Swapping residues in an antibody against GlmS

The target is glutamine--fructose-6-phosphate aminotransferase (GlmS) from Sulfurisphaera tokodaii, and the sequence used here may cover just one domain. The binding site is a patch of helices, loops and strands that mixes hydrophobic, polar and charged side chains.

Target sequence: VIEEIKNAERVIVIGAGTSYHAGLYFSIELNRLGINSLPVIASEYYNVRSKKGDLVFAISQSGETIDVLQGIRMMRNSGAKIISLTNVIESAIARESDYKIYMRAGPEIGVAATKTFTTQLASILFILSVLKKENLKKMEK

Starting antibody Fv: VH: QLQLQESGPGLVKPSETLTLTCTVSGGSISSYTYWWVWIRQPPGKGLEWIGHIYYSGRTNYNPSLKSRVTVSVDTSKNQFSLKLNSVAATDTALYYCARTDHGDSGVAFDIWGQGTLVTVSS VL: QSALTQPASVSGSPGQSITISCTGTSSDVGSYQLVSWYQQHPGKAPELMIYKVSNRPSGVSDRFSGSKSGNTASLTISGLQAEDEADYYCSSFAGSLTLVFGGGTKLTVL

Computed backbone of the complex, before any changes:
């Protein structure tokens, strides 16, 4: 997964609602690391033209977010590779992804939206920390 | 509280075009997650999904009706509309508008209009 | 024709549990966690009872539960009450932004 992100010509980050906001943060931090990135509101996927070399990072807690699913289908059909960040094994989005990252969340009682966003951010922060560490190794060469 | 209300003629002649309008009140039709839906129910029969529209104009239709159906939206009036061409007696039904969430909440029709009966008769 | 198969009718006595089945294919019920159930009383619009297979919207009694196995989804109503007498419809996402409904089930409370 990390090598795919590093080697992508562009990282398109797609999500709906709070997942879009987590993706927006990820995209901003990727750009700060020198990785070209575009955040996309899932319902607006038809405004984005993808191509070979693009990597799509799809954020969906359920793995069944319809606008995300349709967006990754269109982008994969145009040559992009798909990484999914979901919490459901064998969900539709996970099954249609080239690479799969599963979130780990505690019991979902009461404030489910808040826990979901926190779990998404934790996963994103972990990915960013690895990318930052790899960047330091490259500079040492 | 968001509400949906269907309006339009109750009687349409065969081969003519049925036009219905759904007015959204208590909320905005402009949404990044909600799609706006038409569903019908012939008398004494089950529910049939007709199609839906995103506020920017993107649509998807039931394949069996696609050649005759047009759904449109007017965000300035907070309304969306159904046109069904070349109607026949089999198009007699109760027509509902509804809302569905295409975000992380899944695909479900959580808000429905009251329905409007349309009869196709000479 | 409906794309999803439901029994035409089911019946039960007050206090019992009943289950309504909804059988689709590997391309709809089998592929997605996007099955919903609707209750419709005579003369009324349908009301959402279950979404995403097993979730209840606010205000729906916990006597209503949903599940899915393979290509078949199920609605279970426990502690059956007279007001549960209605028509019940399942729906599923069928890919390509299309949705399908079941033919409906009339529940009679004896």
């Amino acid at each position: 997964v990390i090598e795919e992100i590093k080697n992508a010509e562009r990282v398109i980050v797609i999500g709906a609602g709070t997942s879009y906001h987590a993706g927006l943060y990820f995209s901003i931090e990727l750009n700060r690391l020198g990785i070209n990135s575009l955040p996309v509101i899932a319902s607006e996927y038809y405004n984005v033209r993808s191509k070979k070399g693009d990597l799509v990072f799809a954020i969906s807690q359920s793995g069944e977010t319809i606008d995300v699913l349709q967006g990754i289908r269109m982008m994969r059909n145009s040559g992009a590779k798909i990484i999914s960040l979901t919490n459901v094994i064998e969900s539709a989005i996970a099954r249609e992804s080239d690479y799969k990252i599963y979130m780990r969340a505690g019991p979902e009682i009461g404030v489910a939206a808040t826990k979901t966003f926190t779990t998404q951010l934790a996963s994103i922060l972990f990915i960013l920390s690895v990318l930052k560490k790899e960047n330091l190794k490259k500079m040492e060469k | 509280q968001l509400q949906l209300q269907e309006s339009g003629p109750g009687l349409v002649k065969p081969s003519e075009t049925l036009t219905l309008t759904c007015t959204v009140s208590g909320g905005s039709i402009s949404s990044y997650t909600y799609w706006w839906v038409w569903i019908r129910q012939p008398p004494g029969k089950g529910l049939e999904w007709i199609g839906h529209i995103y506020y920017s104009g993107r649509t998807n239709y039931n394949p069996s009706l696609k050649s005759r159906v047009t759904v449109s939206v007017d965000t300035s009036k907070n309304q969306f509309s159904l046109k069904l061409n070349s109607v026949a007696a089999t198009d007699t039904a109760l027509y509902y508008c509804a809302r569905t969430d295409h975000g992380d909440s899944g695909v479900a029709f959580d808000i429905w209009g009251q329905g409007t009966l349309v009869t196709v008769s000479s | 024709q409906s794309a999803l198969t439901q029994p035409a009718s089911v019946s039960g006595s007050p206090g019992q549990s009943i289950t309504i089945s909804c059988t689709g294919t590997s391309s709809d019920v089998g592929s997605y966690q996007l099955v919903s159930w609707y209750q419709q009383h005579p003369g009324k619009a349908p009301e959402l009872m279950i979404y995403k297979v097993s979730n209840r919207p606010s205000g729906v009694s916990d006597r209503f539960s949903g599940s899915k196995s393979g290509n078949t989804a199920s609605l279970t109503i426990s502690g059956l009450q007279a007001e549960d007498e209605a028509d019940y419809y399942c729906s599923s996402f069928a890919g390509s932004l299309t949705l399908v409904f079941g033919g409906g089930t009339k529940l009679t409370v004896l």

All structures and outcomes here are computed predictions, not laboratory measurements. Binder residues carry the label VH or VL, and all others belong to the target. Numbering runs sequentially along each chain, not by an antibody scheme.

At the start, VH CDR-H1 and CDR-H2 meet the target between I41 and Y46. VL L34, F93 and L97 join VH V107 around target I66, while VL CDR-L1 also reaches target E64, R73 and R95. Each mutant is built on the current lead and compared with it, beginning with this design.

The first mutant carries VH Y32F, and its predicted affinity falls. Phenylalanine still rests on I41 but loses the contact with E44 and the backbone hydrogen bond to S43. VH Y54 also trades its bonds to S43 and E44 for one to D67, so removing a hydroxyl seems to disturb the neighbouring loop.

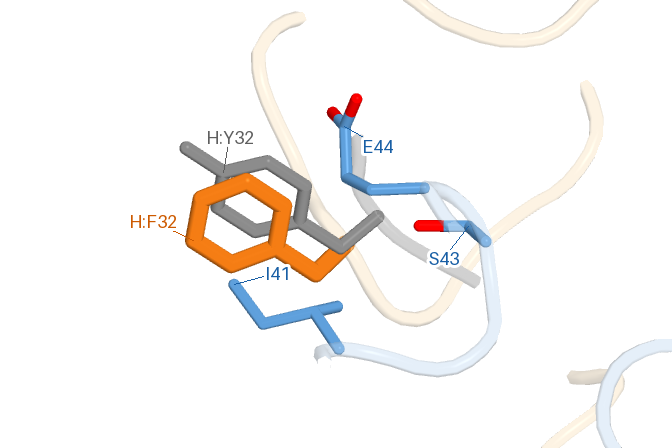
VH Y32F beside target I41, S43 and E44, with the old side chain gray, the new one orange and target residues blue. Each close-up shows one of several predicted models, with close polar atoms joined by dashes; some don't hold up in repeat predictions, and the text doesn't count them.

The consequence of VH G103L + VL L97H is much weaker predicted binding. The glycine only grazed A16 and T65, while VL L97 lay against I66 and Q70. No reliable bound structure emerges, so contacts cannot say which swap is responsible.

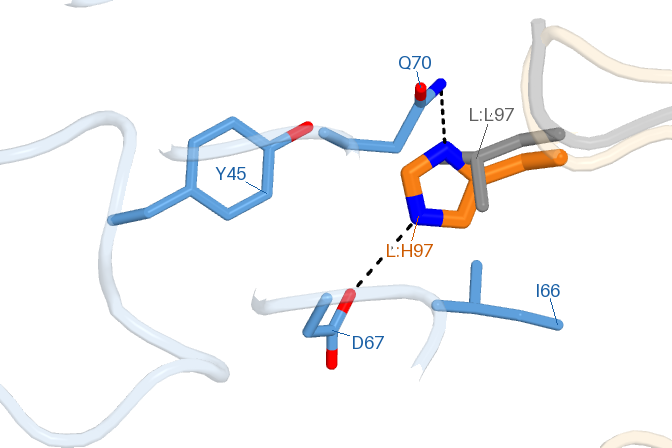
VL L97H with target Y45, I66, D67 and Q70.

Next comes VH Y54L + VL L97F, and expected affinity worsens sharply. Leucine cannot make the tyrosine's hydrogen bonds to S43 and E44, and phenylalanine needs more room beside I66. Either could matter, but the complex is too uncertain to tell. The start remains the current lead.

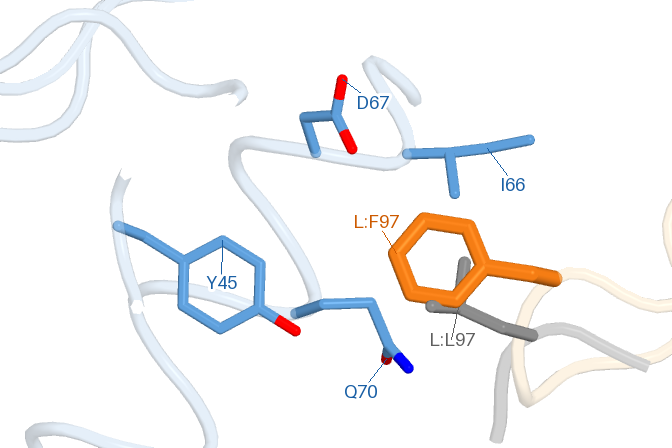
VL L97F with target Y45, I66, D67 and Q70.

The VL L97Y + L99W mutant shows better predicted binding and becomes the current lead. VL Y97 keeps the contacts with I66 and Q70, reaches Y45 and hydrogen bonds to D67. VL W99 settles against I66, where leucine had no steady contact. VH V107 lets go of I66, but VH H102 gains backbone bonds to I66 and D67, and VH D104 bonds to S19. Large aromatics with polar groups plausibly suit a hydrophobic residue next to an acid.

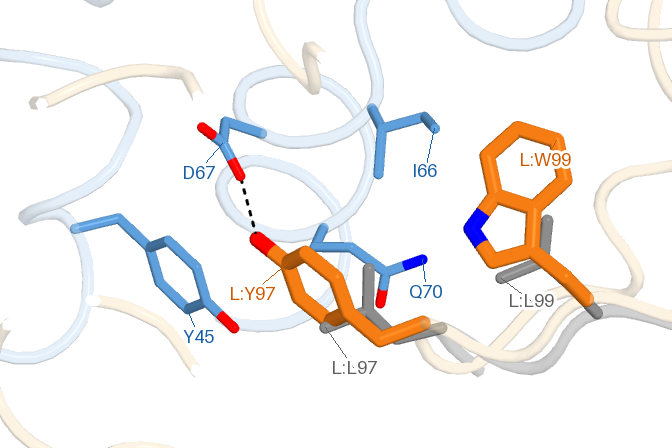
VL L97Y + L99W with target Y45, I66, D67 and Q70.

With VH H102N + VL Q33H, modelled affinity holds steady, and the current lead stays. The asparagine keeps the backbone bonds to I66 and D67, and the new histidine keeps the one to E64. Main-chain bonds can survive a change of side chain, which may explain the tolerance.

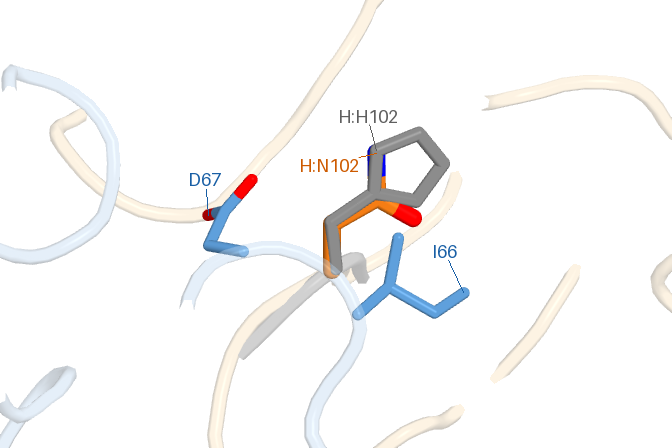
VH H102N beside target I66 and D67.

The result of VL L34N + Y97L is greatly weakened predicted binding, with no trustworthy placement on the target. VL L34 had leaned on E64 and I66, and VL Y97 had bonded to D67. Losing hydrophobic cover and a hydrogen bond together is a likely cause.

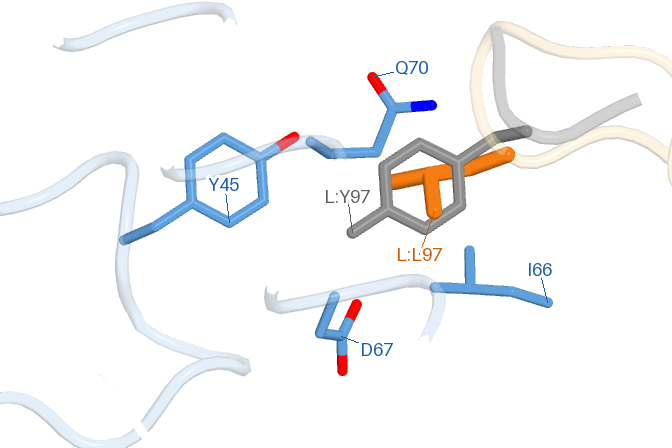
VL Y97L with target Y45, I66, D67 and Q70.

For VH W35N + H102R + G103L, computed affinity worsens. The asparagine loses tryptophan's faint touch on D67, while the leucine finds A16 and G17. The arginine gains a bond to S43 and a salt bridge to D67 but gives up the backbone pairing with I66 and D67. VH Y32 and Y54 also lose their bonds to target S43. The new contacts apparently fail to repay those displaced.

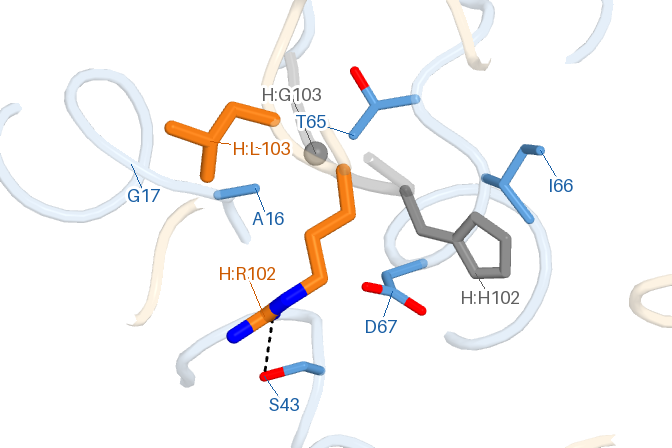
VH H102R + G103L with target A16, G17, S43, I66 and D67.

The VH Y32N + VL S31Q + VL Q33K mutant shows essentially unchanged predicted binding and is set aside. The three positions keep their backbone bonds to S43, R95 and E64, respectively. Given the earlier phenylalanine result, polarity may matter more than a ring at VH 32, though the backgrounds differ.

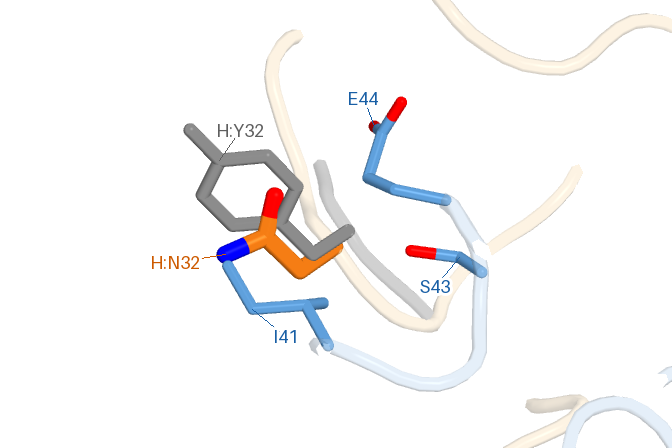
VH Y32N beside target I41, S43 and E44.

The binder next takes VH H102Y + VL Q33N + VL F93Y, and its predicted affinity rises. VH Y102 still touches I66 and retains the backbone bond to D67, though not the one to I66. VL N33 adds a hydrogen bond to E64, and VL Y93 stays on I66 while its new hydroxyl reaches Q70. These polar additions may explain the gain, but no swap can be credited alone. All three enter the current lead.

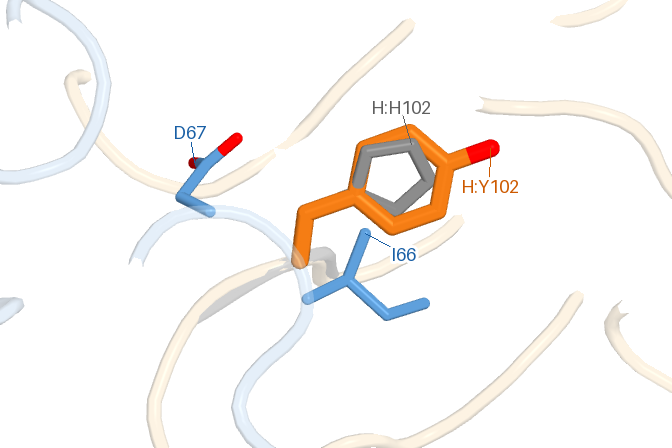
VH H102Y beside target I66 and D67.

The effect of VH S56Q + D104S is far weaker predicted binding. VH S56 has no steady partner in the current lead, whereas VH D104 hydrogen bonds to S19 and T65. That makes the lost aspartate the natural suspect, although there is no dependable structure to check.

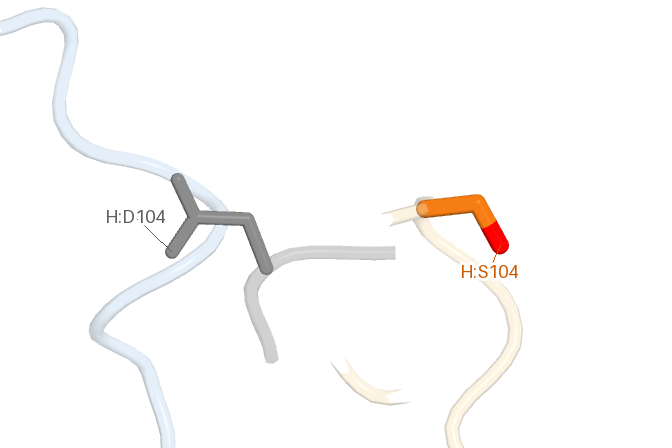
VH D104S, with the old binder laid onto the new pose and no target residue near enough to draw.

On to VH Y54T + S56A, where expected affinity declines. The tyrosine lay against S43 and E44 and bonded to both, but threonine, probably too short, makes no lasting contact. The alanine merely brushes Y46. VH Y55 picks up bonds to S43 and E44, evidently without making up the loss.

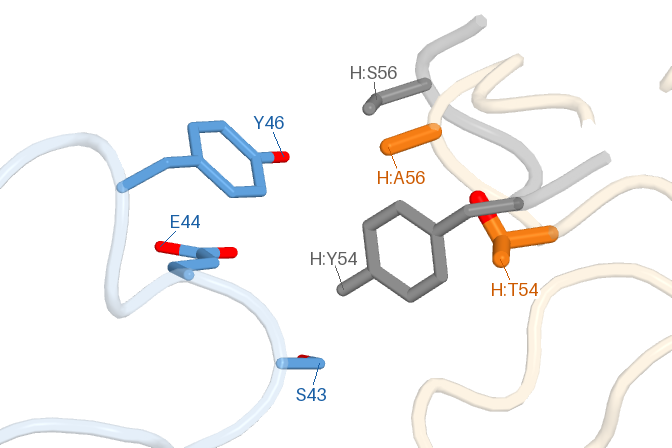
VH Y54T + S56A with target S43, E44 and Y46.

The VL S31F mutant shows about the same predicted binding and is not kept. The backbone bond to R95 persists, and the ring adds packing on A92 and R95. Lost packing elsewhere, VL Y32 on R73 and VL Y97 on Y45, may cancel the benefit.

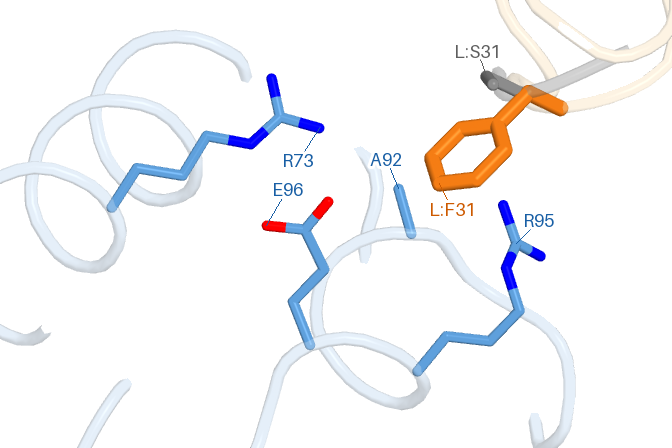
VL S31F with target R73, A92, R95 and E96.

With VH W35Y + S56R, modelled affinity rises, and this mutant becomes the current lead. Where tryptophan hardly reached D67, tyrosine presses against it and forms a hydrogen bond. Arginine turns an idle position into a salt bridge with E44, and VL Y97 gains a bond to Y45. Both swaps give a target acid a partner, a plausible reason for their joint effect.

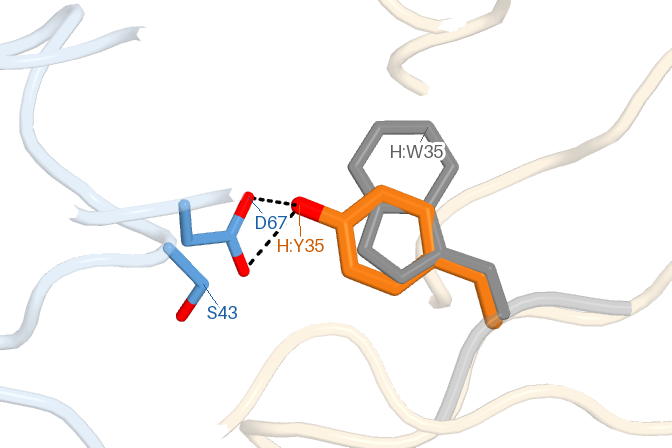
VH W35Y beside target S43 and D67.

The consequence of VH Y102F + D104S is weakened predicted binding. Phenylalanine keeps the I66 packing and makes backbone bonds to I66 and D67. Serine, however, loses the aspartate's bonds to S19 and T65, and VL W99 slips off I66. Both mutants containing VH D104S fare worse, which points to the aspartate without isolating it.

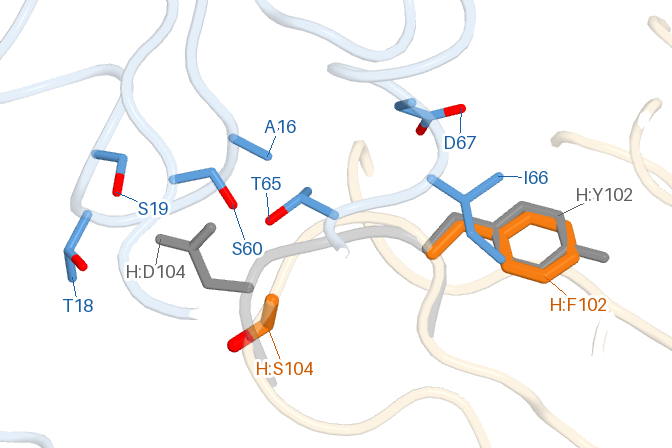
VH Y102F + D104S with target residues including S19, T65, I66 and D67.

The best design overall carries VH W35Y + S56R + H102Y and VL Q33N + F93Y + L97Y + L99W. It is predicted to bind far better than the start, with a confidently modelled interface.

Final sequence: VH: QLQLQESGPGLVKPSETLTLTCTVSGGSISSYTYYWVWIRQPPGKGLEWIGHIYYRGRTNYNPSLKSRVTVSVDTSKNQFSLKLNSVAATDTALYYCARTDYGDSGVAFDIWGQGTLVTVSS VL: QSALTQPASVSGSPGQSITISCTGTSSDVGSYNLVSWYQQHPGKAPELMIYKVSNRPSGVSDRFSGSKSGNTASLTISGLQAEDEADYYCSSYAGSYTWVFGGGTKLTVL

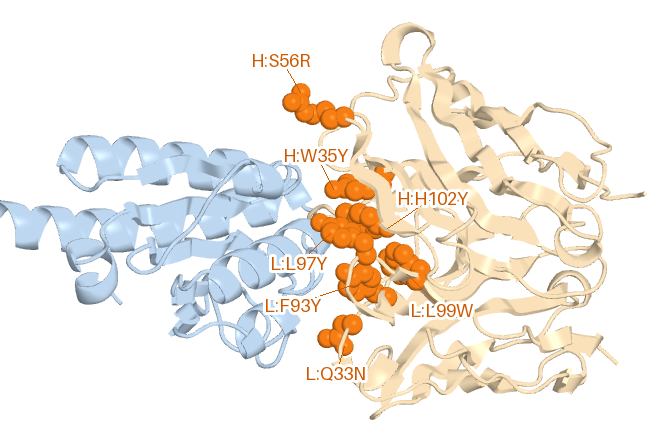
The whole final complex, with the target pale blue, the binder pale orange and side chains that differ from the start as orange spheres.

For this target, the predictions favor hydrophobic cover around I66, supplied by VL L34, Y93, Y97 and W99 and by VH Y102. They also favor polar partners for its neighbours: VH Y35, VH R58 and VL Y97 for D67, and VL Y93 for Q70. Tyrosine seems especially suitable because it can pack and hydrogen bond at once. Farther out, the preferred set is a tyrosine at VH 54 for S43 and E44, an arginine at VH 56 for E44, and an aspartate at VH 104 for S19 and T65.

VL 31 and VL 33, which make backbone bonds, accept varied side chains, while VH 32 appears to want a polar group. The predictions argue against shrinking VH Y54 or VH D104, placing leucine at VH 103, thinning the cover on I66, or trading the backbone pairing at VH 102 for a salt bridge, though each of these warnings rests on swaps made in combination.